# Swapping side chains on a minibinder for a Paenibacillus repeat protein

Our target is a WD40/YVTN/BNR-like repeat-containing protein from Paenibacillus.

Target sequence: MFLNKNIGWKAVYHFQGMSREDMELYTTSDGGETWKEIGDSLQAGSTLPSGVKSGITFVNEKEGWITTNAPWQGKVGLYKTMDGGVTWSEQTVTVPDELVNSQIYAYPPLFLTKDQGILITRPAENEHTLLYITIDGGQHWKSFLDDQEDQYVGIAWTLSESMATVKYAEKTWTLSMQNYGKWSL

Starting minibinder: MAKVIIISSDDSPLPFIIAKKKGKNLLVPVDDPNLSDEELKEIAYEIAKKELGVDADKVEIEFERDPLDN

In silico complex, binder last:
């Protein structure tokens, strides 16, 4: 993914089975003419997550997010970088009690401003969306269990089995919810 | 009937408004850090009226002021 014509990231995934997936991360500052490896989950001391990734996003040159879907129940696989993808830390978000036995599919957060963002998740045993909202740049996330039966269009979001769409301020972001999705404008 | 949740905190500069009606959900980030509670309620009623077609007497407003969950 690219922030602009020069700065971007590339992730390469190697699924290993048993809910394990290895990952290599690269960055460019010359528009993809050269790529520098900045992470490899197989290297000793790597902070890259080993779970099955659902996607990666960067919101600026330093801050980015990785989400994972497996193998745990009652947990949202959410990881943050603050150094451009060199190191990653697991983020803990509260899961409603009714979902402690559910696998939860998470997708990369969408930040509408520096501090205001949304994190879309889907519990496997519950067809409803579990939405998280932040107003502090992802330091804290507030959960809402949305009713997917009342999908809508316009300045709100829509979800399907394969795609999420968010519309705000005459902009429309789309996310593929299959295989390493990322938000695109 | 519509429900509007206003997420705010003393530690964060910008609130977030979630407006809900059966079949419609709206996510509205607020871009003014200096709005009072009464001003935020006015915005909530305006959103419900203009975007959801719901008059103020059929709108329920809830403030979420505690630190956000993780």
């Amino acid at each position: 993914m690219f922030l602009n014509k020069n700065i971007g990231w590339k992730a390469v995934y190697h699924f290993q089975g048993m809910s394990r997936e290895d990952m290599e991360l690269y960055t460019t500052s010359d528009g993809g003419e050269t790529w520098k490896e900045i992470g490899d989950s197989l290297q000793a001391g790597s902070t890259l997550p080993s779970g099955v990734k659902s996607g990666i996003t960067f919101v600026n040159e330093k801050e980015g997010w990785i989400t994972t879907n497996a193998p745990w129940q009652g947990k949202v696989g959410l990881y943050k970088t603050m150094d451009g993808g060199v190191t990653w830390s697991e983020q803990t978000v509260t899961v409603p009690d009714e979902l402690v036995n559910s696998q939860i599919y998470a997708y990369p957060p969408l930040f509408l401003t520096k501090d205001q963002g949304i994190l879309i998740t889907r519990p496997a045993e519950n067809e409803h969306t579990l939405l998280y909202i932040t107003i502090d740049g992802g330091q804290h996330w507030k959960s809402f269990l949305d009713d997917q039966e009342d999908q809508y269009v316009g300045i709100a979001w829509t979800l399907s089995e394969s795609m999420a769409t968010v519309k705000y301020a005459e902009k429309t972001w789309t996310l593929s919810m299959q295989n390493y999705g990322k938000w695109s404008l | 009937m519509a429900k509007v949740i206003i997420i705010s905190s003393d530690d964060s500069p910008l609130p977030f408004i979630i407006a809900k009606k059966k079949g419609k959900n709206l996510l509205v980030p607020v871009d003014d850090p200096n709005l009072s509670d009464e001003e935020l309620k006015e915005i909530a009623y305006e959103i419900a009226k203009k975007e959801l077609g719901v008059d103020a007497d059929k709108v329920e407003i809830e403030f979420e002021r505690d630190p956000l969950d993780n």

Every structure and binding outcome here is a computational estimate, and none has been measured.

## N25I

Our first candidate puts isoleucine at N25, on the binder's third strand, where asparagine hydrogen-bonds to the target's D146.

If I had to sum up the prediction in a word, it'd be neutral. Isoleucine rests against D146 without the hydrogen bond, so that bond seems to contribute little here. We keep the starting design.

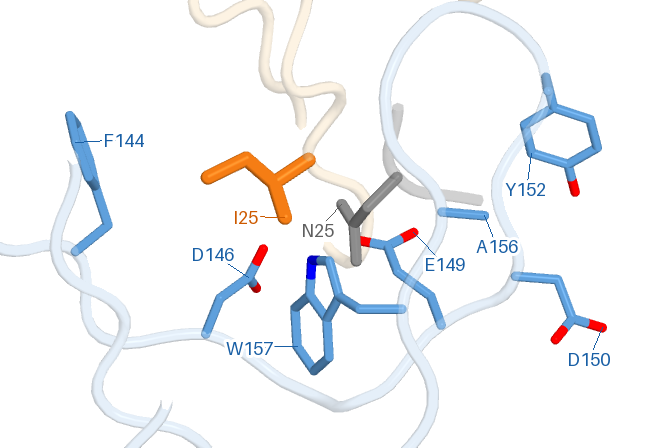
N25I near target D146 and Y152, with the old side chain gray, the new one orange and target residues blue. Only one of the repeated predictions is pictured each time, with dashes for its possible hydrogen bonds; some don't hold up in repeat predictions, and the text doesn't count them.

## F16L

On the binder's second strand, F16 lies against the target's L112, Q116, I118, I133 and I135. We swap it for leucine.

All told, this variant is predicted to bind far more weakly. It has no reliable placement on the target. Leucine may simply be too small to cover this largely hydrophobic patch.

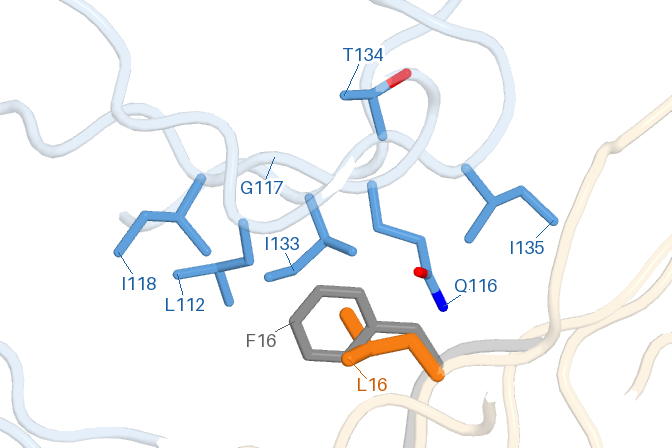
F16L overlaid on the earlier pose, near target I118, I133 and I135.

## L26M

Next, methionine replaces L26, a third-strand binder residue that only grazes the target's Y152, I155 and A156.

The L26M variant is about level with the starting design in predicted binding. Methionine reaches target V153, but the binder's I7 and F16 lose some contacts, so gains and losses may cancel. We don't carry it forward.

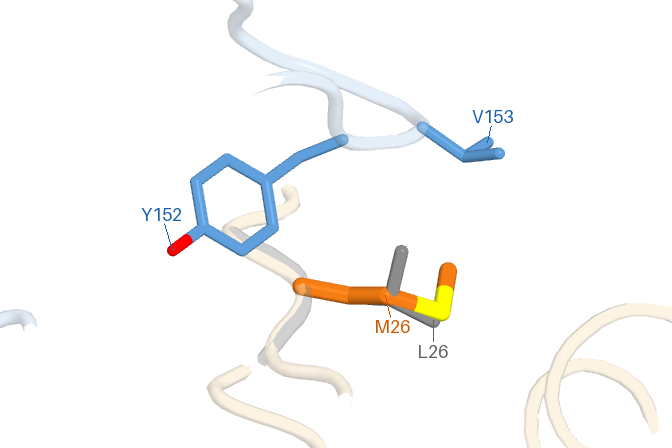
L26M near target Y152 and V153, with the old binder overlaid on the new pose.

## L26S

Now that same loosely engaged leucine becomes serine, which is small and polar.

In a word, the prediction is better. Serine touches the target's V153 and hydrogen-bonds to its backbone. Methionine also reaches V153, to no benefit, so serine's size or polarity is the likelier explanation. L26S becomes the best design so far.

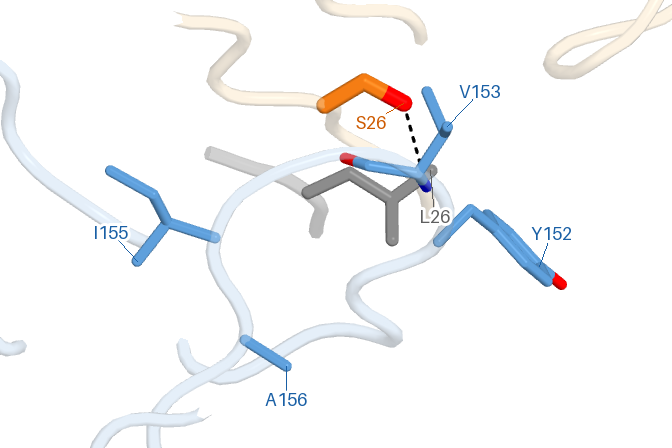
L26S beside target Y152, V153 and I155.

## S12N

With S26 in place, we change the binder's loop residue S12 to asparagine. Serine touches the target's I135 and D136 and hydrogen-bonds to the I135 backbone.

Overall, we expect this variant to bind more weakly. Asparagine keeps both neighbors but loses the hydrogen bond, probably because its longer side chain puts the polar group out of position.

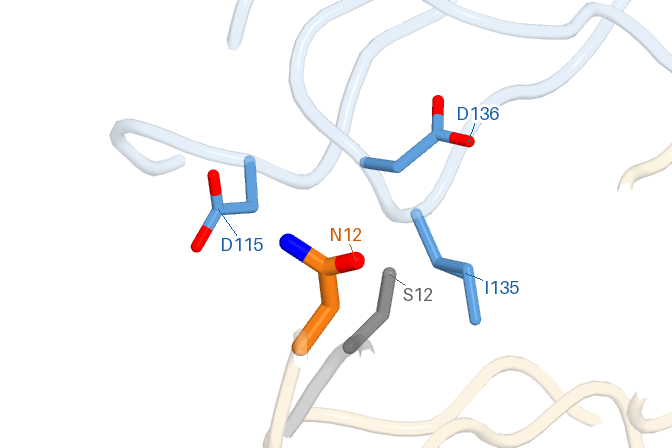
S12N beside target I135 and D136.

## S12G

What about glycine there? This swap removes the side chain that meets the target's I135 and D136.

The S12G variant is a far weaker predicted binder than the best design so far. No dependable bound arrangement emerges. The hydroxyl is gone, and glycine may also loosen the loop.

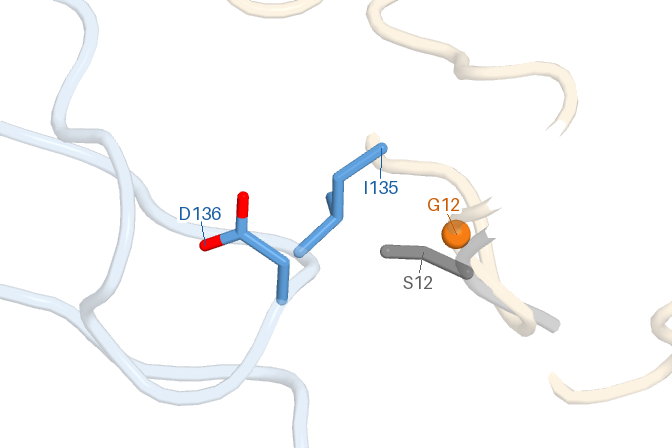
S12G near target I135 and D136.

## L14Y

Further along the binder's loop, L14 leans on the target's Q116. This candidate makes it tyrosine.

If I had to sum up L14Y, I'd say much worse in prediction. We have no trustworthy contacts to inspect, but a rigid ring may fit poorly against this target loop.

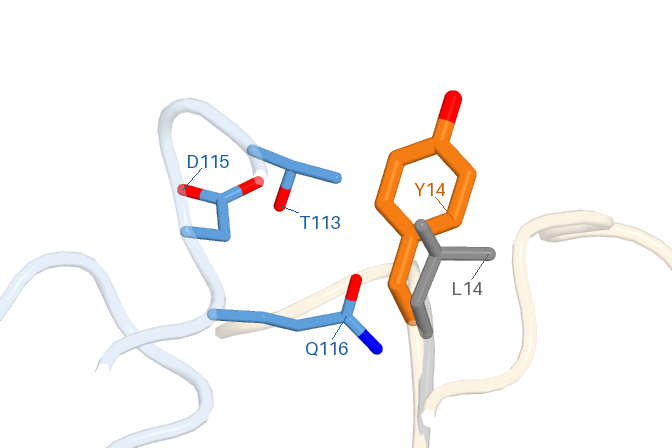
L14Y near target T113, D115 and Q116.

## L27R

On the binder's third strand, L27 touches the target's F144 and W157 and pairs backbone to backbone with I155. We swap in arginine.

All told, computed binding is far weaker, and the binder finds no convincing position. The likely trouble is the cost of burying a charge among hydrophobic side chains.

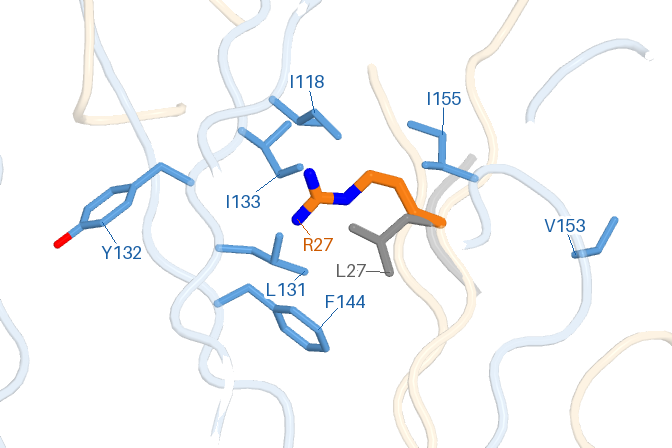
L27R overlaid on the earlier pose, near target I133, F144 and I155.

## L68Q

In the binder's C-terminal tail, L68 becomes glutamine. In the best design so far, the leucine merely brushes the target's T94.

The L68Q variant is predicted to be a far stronger binder. Glutamine hydrogen-bonds to target H140. Other contacts shift too: the binder's I5 regains target F144, and its F16 regains target I118. An amide with a partner plausibly serves this tail better than an underused leucine. We now carry both L26S and L68Q forward.

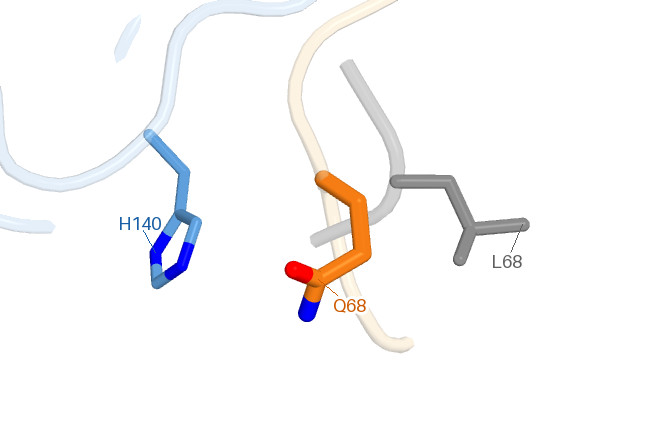
L68Q beside target H140.

## L14F

We return to the binder's L14, still against target Q116, and try phenylalanine.

My summary of this prediction is much worse, with no credible docked structure. Since tyrosine and phenylalanine fare alike, I suspect the bulky ring they share, rather than tyrosine's hydroxyl.

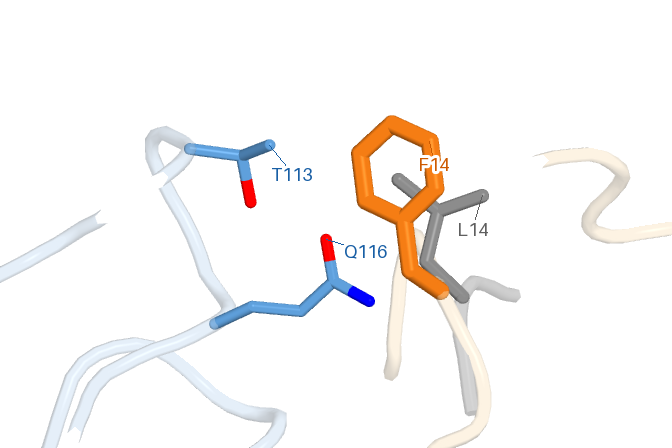
L14F overlaid on the earlier pose, near target T113 and Q116.

## N25Q

By now, the binder's N25 hydrogen-bonds to the target's D150 and Y152, rests on Y152, and pairs its backbone with Q151 and V153. Glutamine lengthens it by one carbon.

On balance, this variant is modelled to bind far more weakly. Its backbone pairing survives, but both side-chain hydrogen bonds disappear, as do the bonds from binder L27 to target V153 and binder Q68 to target H140. Asparagine's reach seems to matter here. Remember that the neutral isoleucine swap belongs to the starting design, which lacks this network.

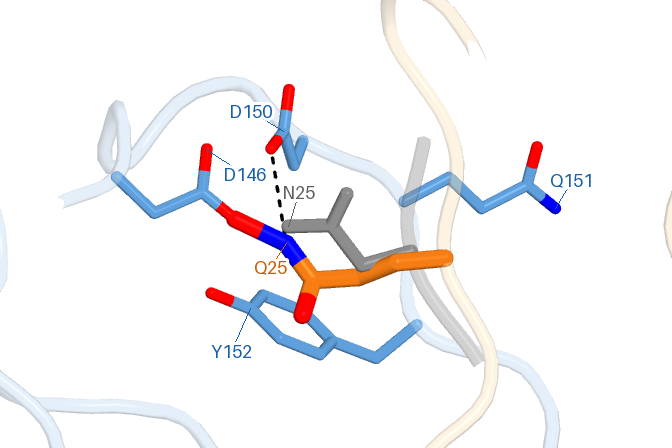
N25Q among target D150, Q151 and Y152.

## G23I

Just before the binder's third strand, loop residue G23 makes a backbone hydrogen bond with the target's Q151. We replace it with isoleucine.

The G23I variant is a much weaker predicted binder than the best design so far, and its placement is uncertain. Glycine allows backbone angles that isoleucine resists, and this loop may need them.

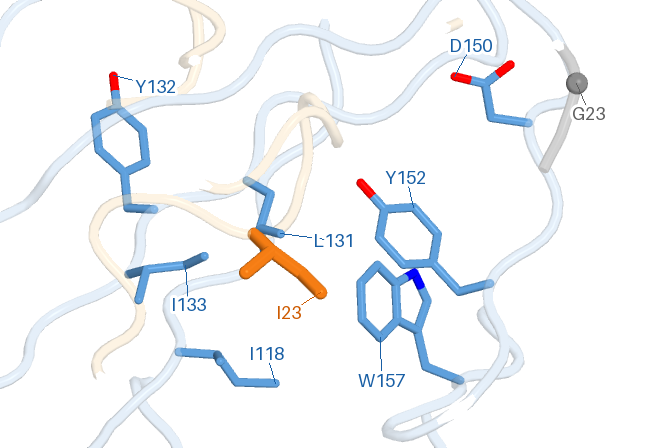
G23I overlaid on the earlier pose, with target D150, Y152 and W157.

## K20L

On the binder's second strand, K20 forms a salt bridge with the target's D146. This candidate has leucine instead.

The one-word prediction is worse. Leucine settles against target F144, while the binder's I5 and I7 lose touch with that ring. The new contact apparently cannot repay those losses and the missing salt bridge.

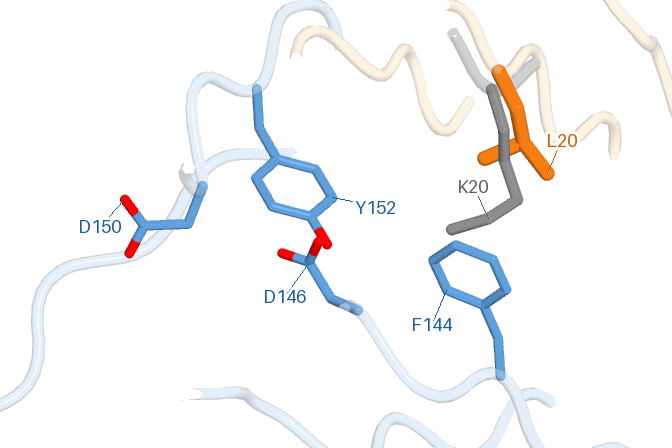
K20L near target F144 and D146.

## F16L alongside L26S and L68Q

We try leucine at the binder's F16 in the current background, where the ring contacts the target's Q116, I118, I133, I135 and I155.

All told, the variant is expected to bind far more weakly. This time we have a structure to read, and leucine reaches only I133 and I135. That supports the idea that spanning this patch takes a larger side chain.

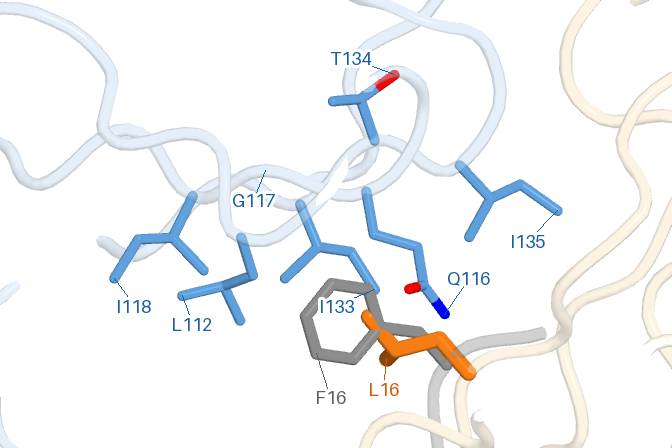
F16L among target Q116, I118, I133 and I135.

## L27M

The binder's L27 now nestles against the target's I133, I155 and W157, with backbone hydrogen bonds to V153 and I155. We swap it for methionine.

The L27M variant is a far weaker predicted binder than the best design so far. Methionine touches L131 and W157, giving up the side-chain contacts with I133 and I155 and the backbone bond to V153. Taken with arginine, this suggests the site favors leucine's branched shape as well as its hydrophobicity.

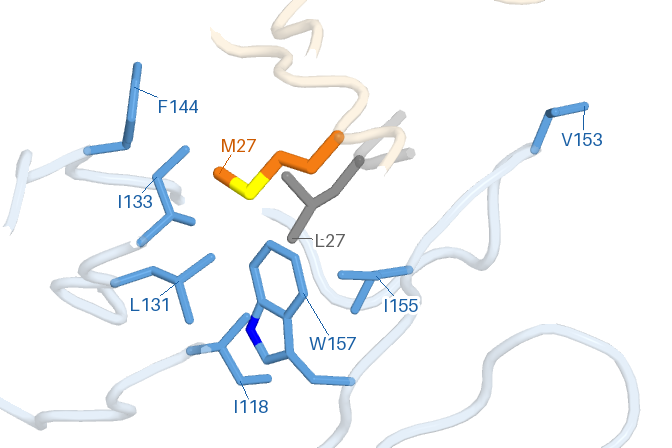
L27M among target L131, I133, I155 and W157.

## S12Y

Here tyrosine replaces the binder's S12, which still touches target I135 and hydrogen-bonds to its backbone.

Summed up briefly, the prediction is much worse, and no reliable complex emerges. Tyrosine has a hydroxyl, but probably holds it too far out. Like asparagine and glycine, it seems unable to reproduce serine's short-range bond.

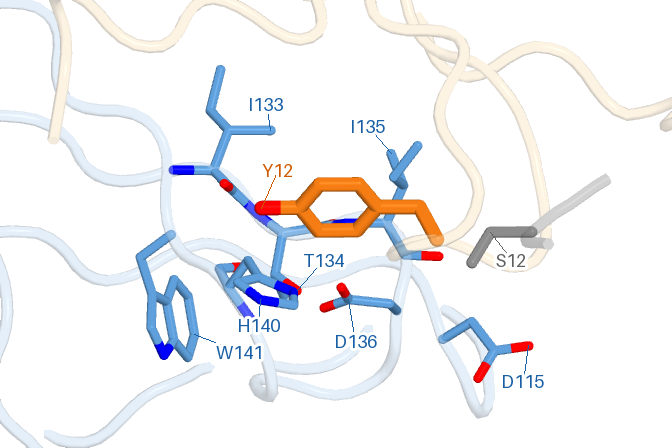
S12Y overlaid on the earlier pose, near target I135, D136 and H140.

## N25R

We swap the binder's N25, with its side-chain hydrogen bonds to the target's D150 and Y152, for arginine.

Altogether, this variant is predicted to bind more weakly. Arginine keeps the backbone pairing and the contact with Y152, and forms a salt bridge with target D146, while binder K20 gains one with D150. Asparagine's hydrogen bonds are lost, though. The salt bridges may partly compensate, which would explain a milder drop than with glutamine.

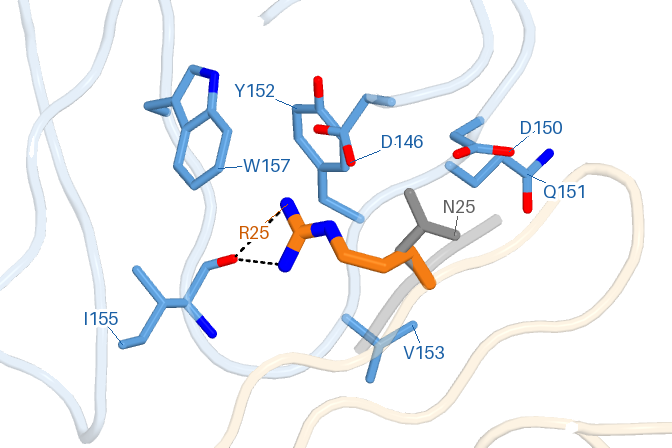
N25R near target D146, D150 and Y152.

## What this target wants

The best design overall carries L26S and L68Q, and is predicted to bind far more strongly than the start.

Final sequence: MAKVIIISSDDSPLPFIIAKKKGKNSLVPVDDPNLSDEELKEIAYEIAKKELGVDADKVEIEFERDPQDN

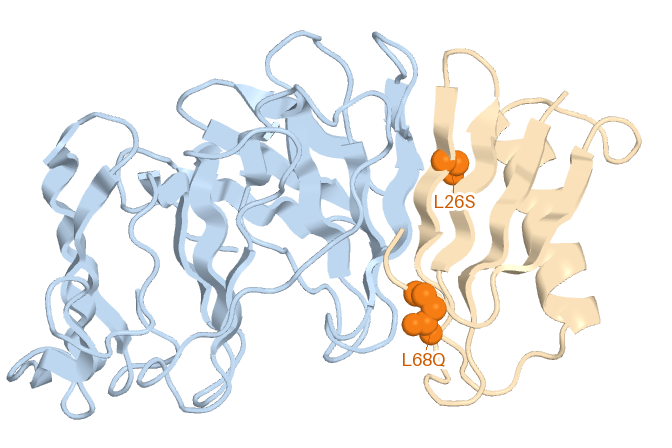
The final complex, with the target pale blue, the binder pale orange, and the L26S and L68Q side chains as orange spheres.

The predictions favor a hydrophobic center with particular shapes: phenylalanine at binder position 16, spanning the target's I118, I133 and I135, and leucine at 27, against the target's I133, I155 and W157. The binder's I5, I7 and I18 cover target F144, though no swap tests them. Beside this center, binder positions 23, 25 and 27 pair with the target's backbone at Q151, V153 and I155.

Around the edges, they favor polar side chains of suitable reach. That means serine at 12 for the target's I135 backbone, lysine at 20 for D146, asparagine at 25 for D150 and Y152, and glutamine at 68 for H140. Serine is also favored at 26, although its hydrogen bond to target V153 is absent from the final model.

They advise against aromatic rings at binder positions 12 and 14, shrinking F16, putting bulk at G23, or giving position 27 a charged or unbranched side chain. Even a conservative swap can cost a great deal of predicted binding, so check what a side chain reaches before you replace it.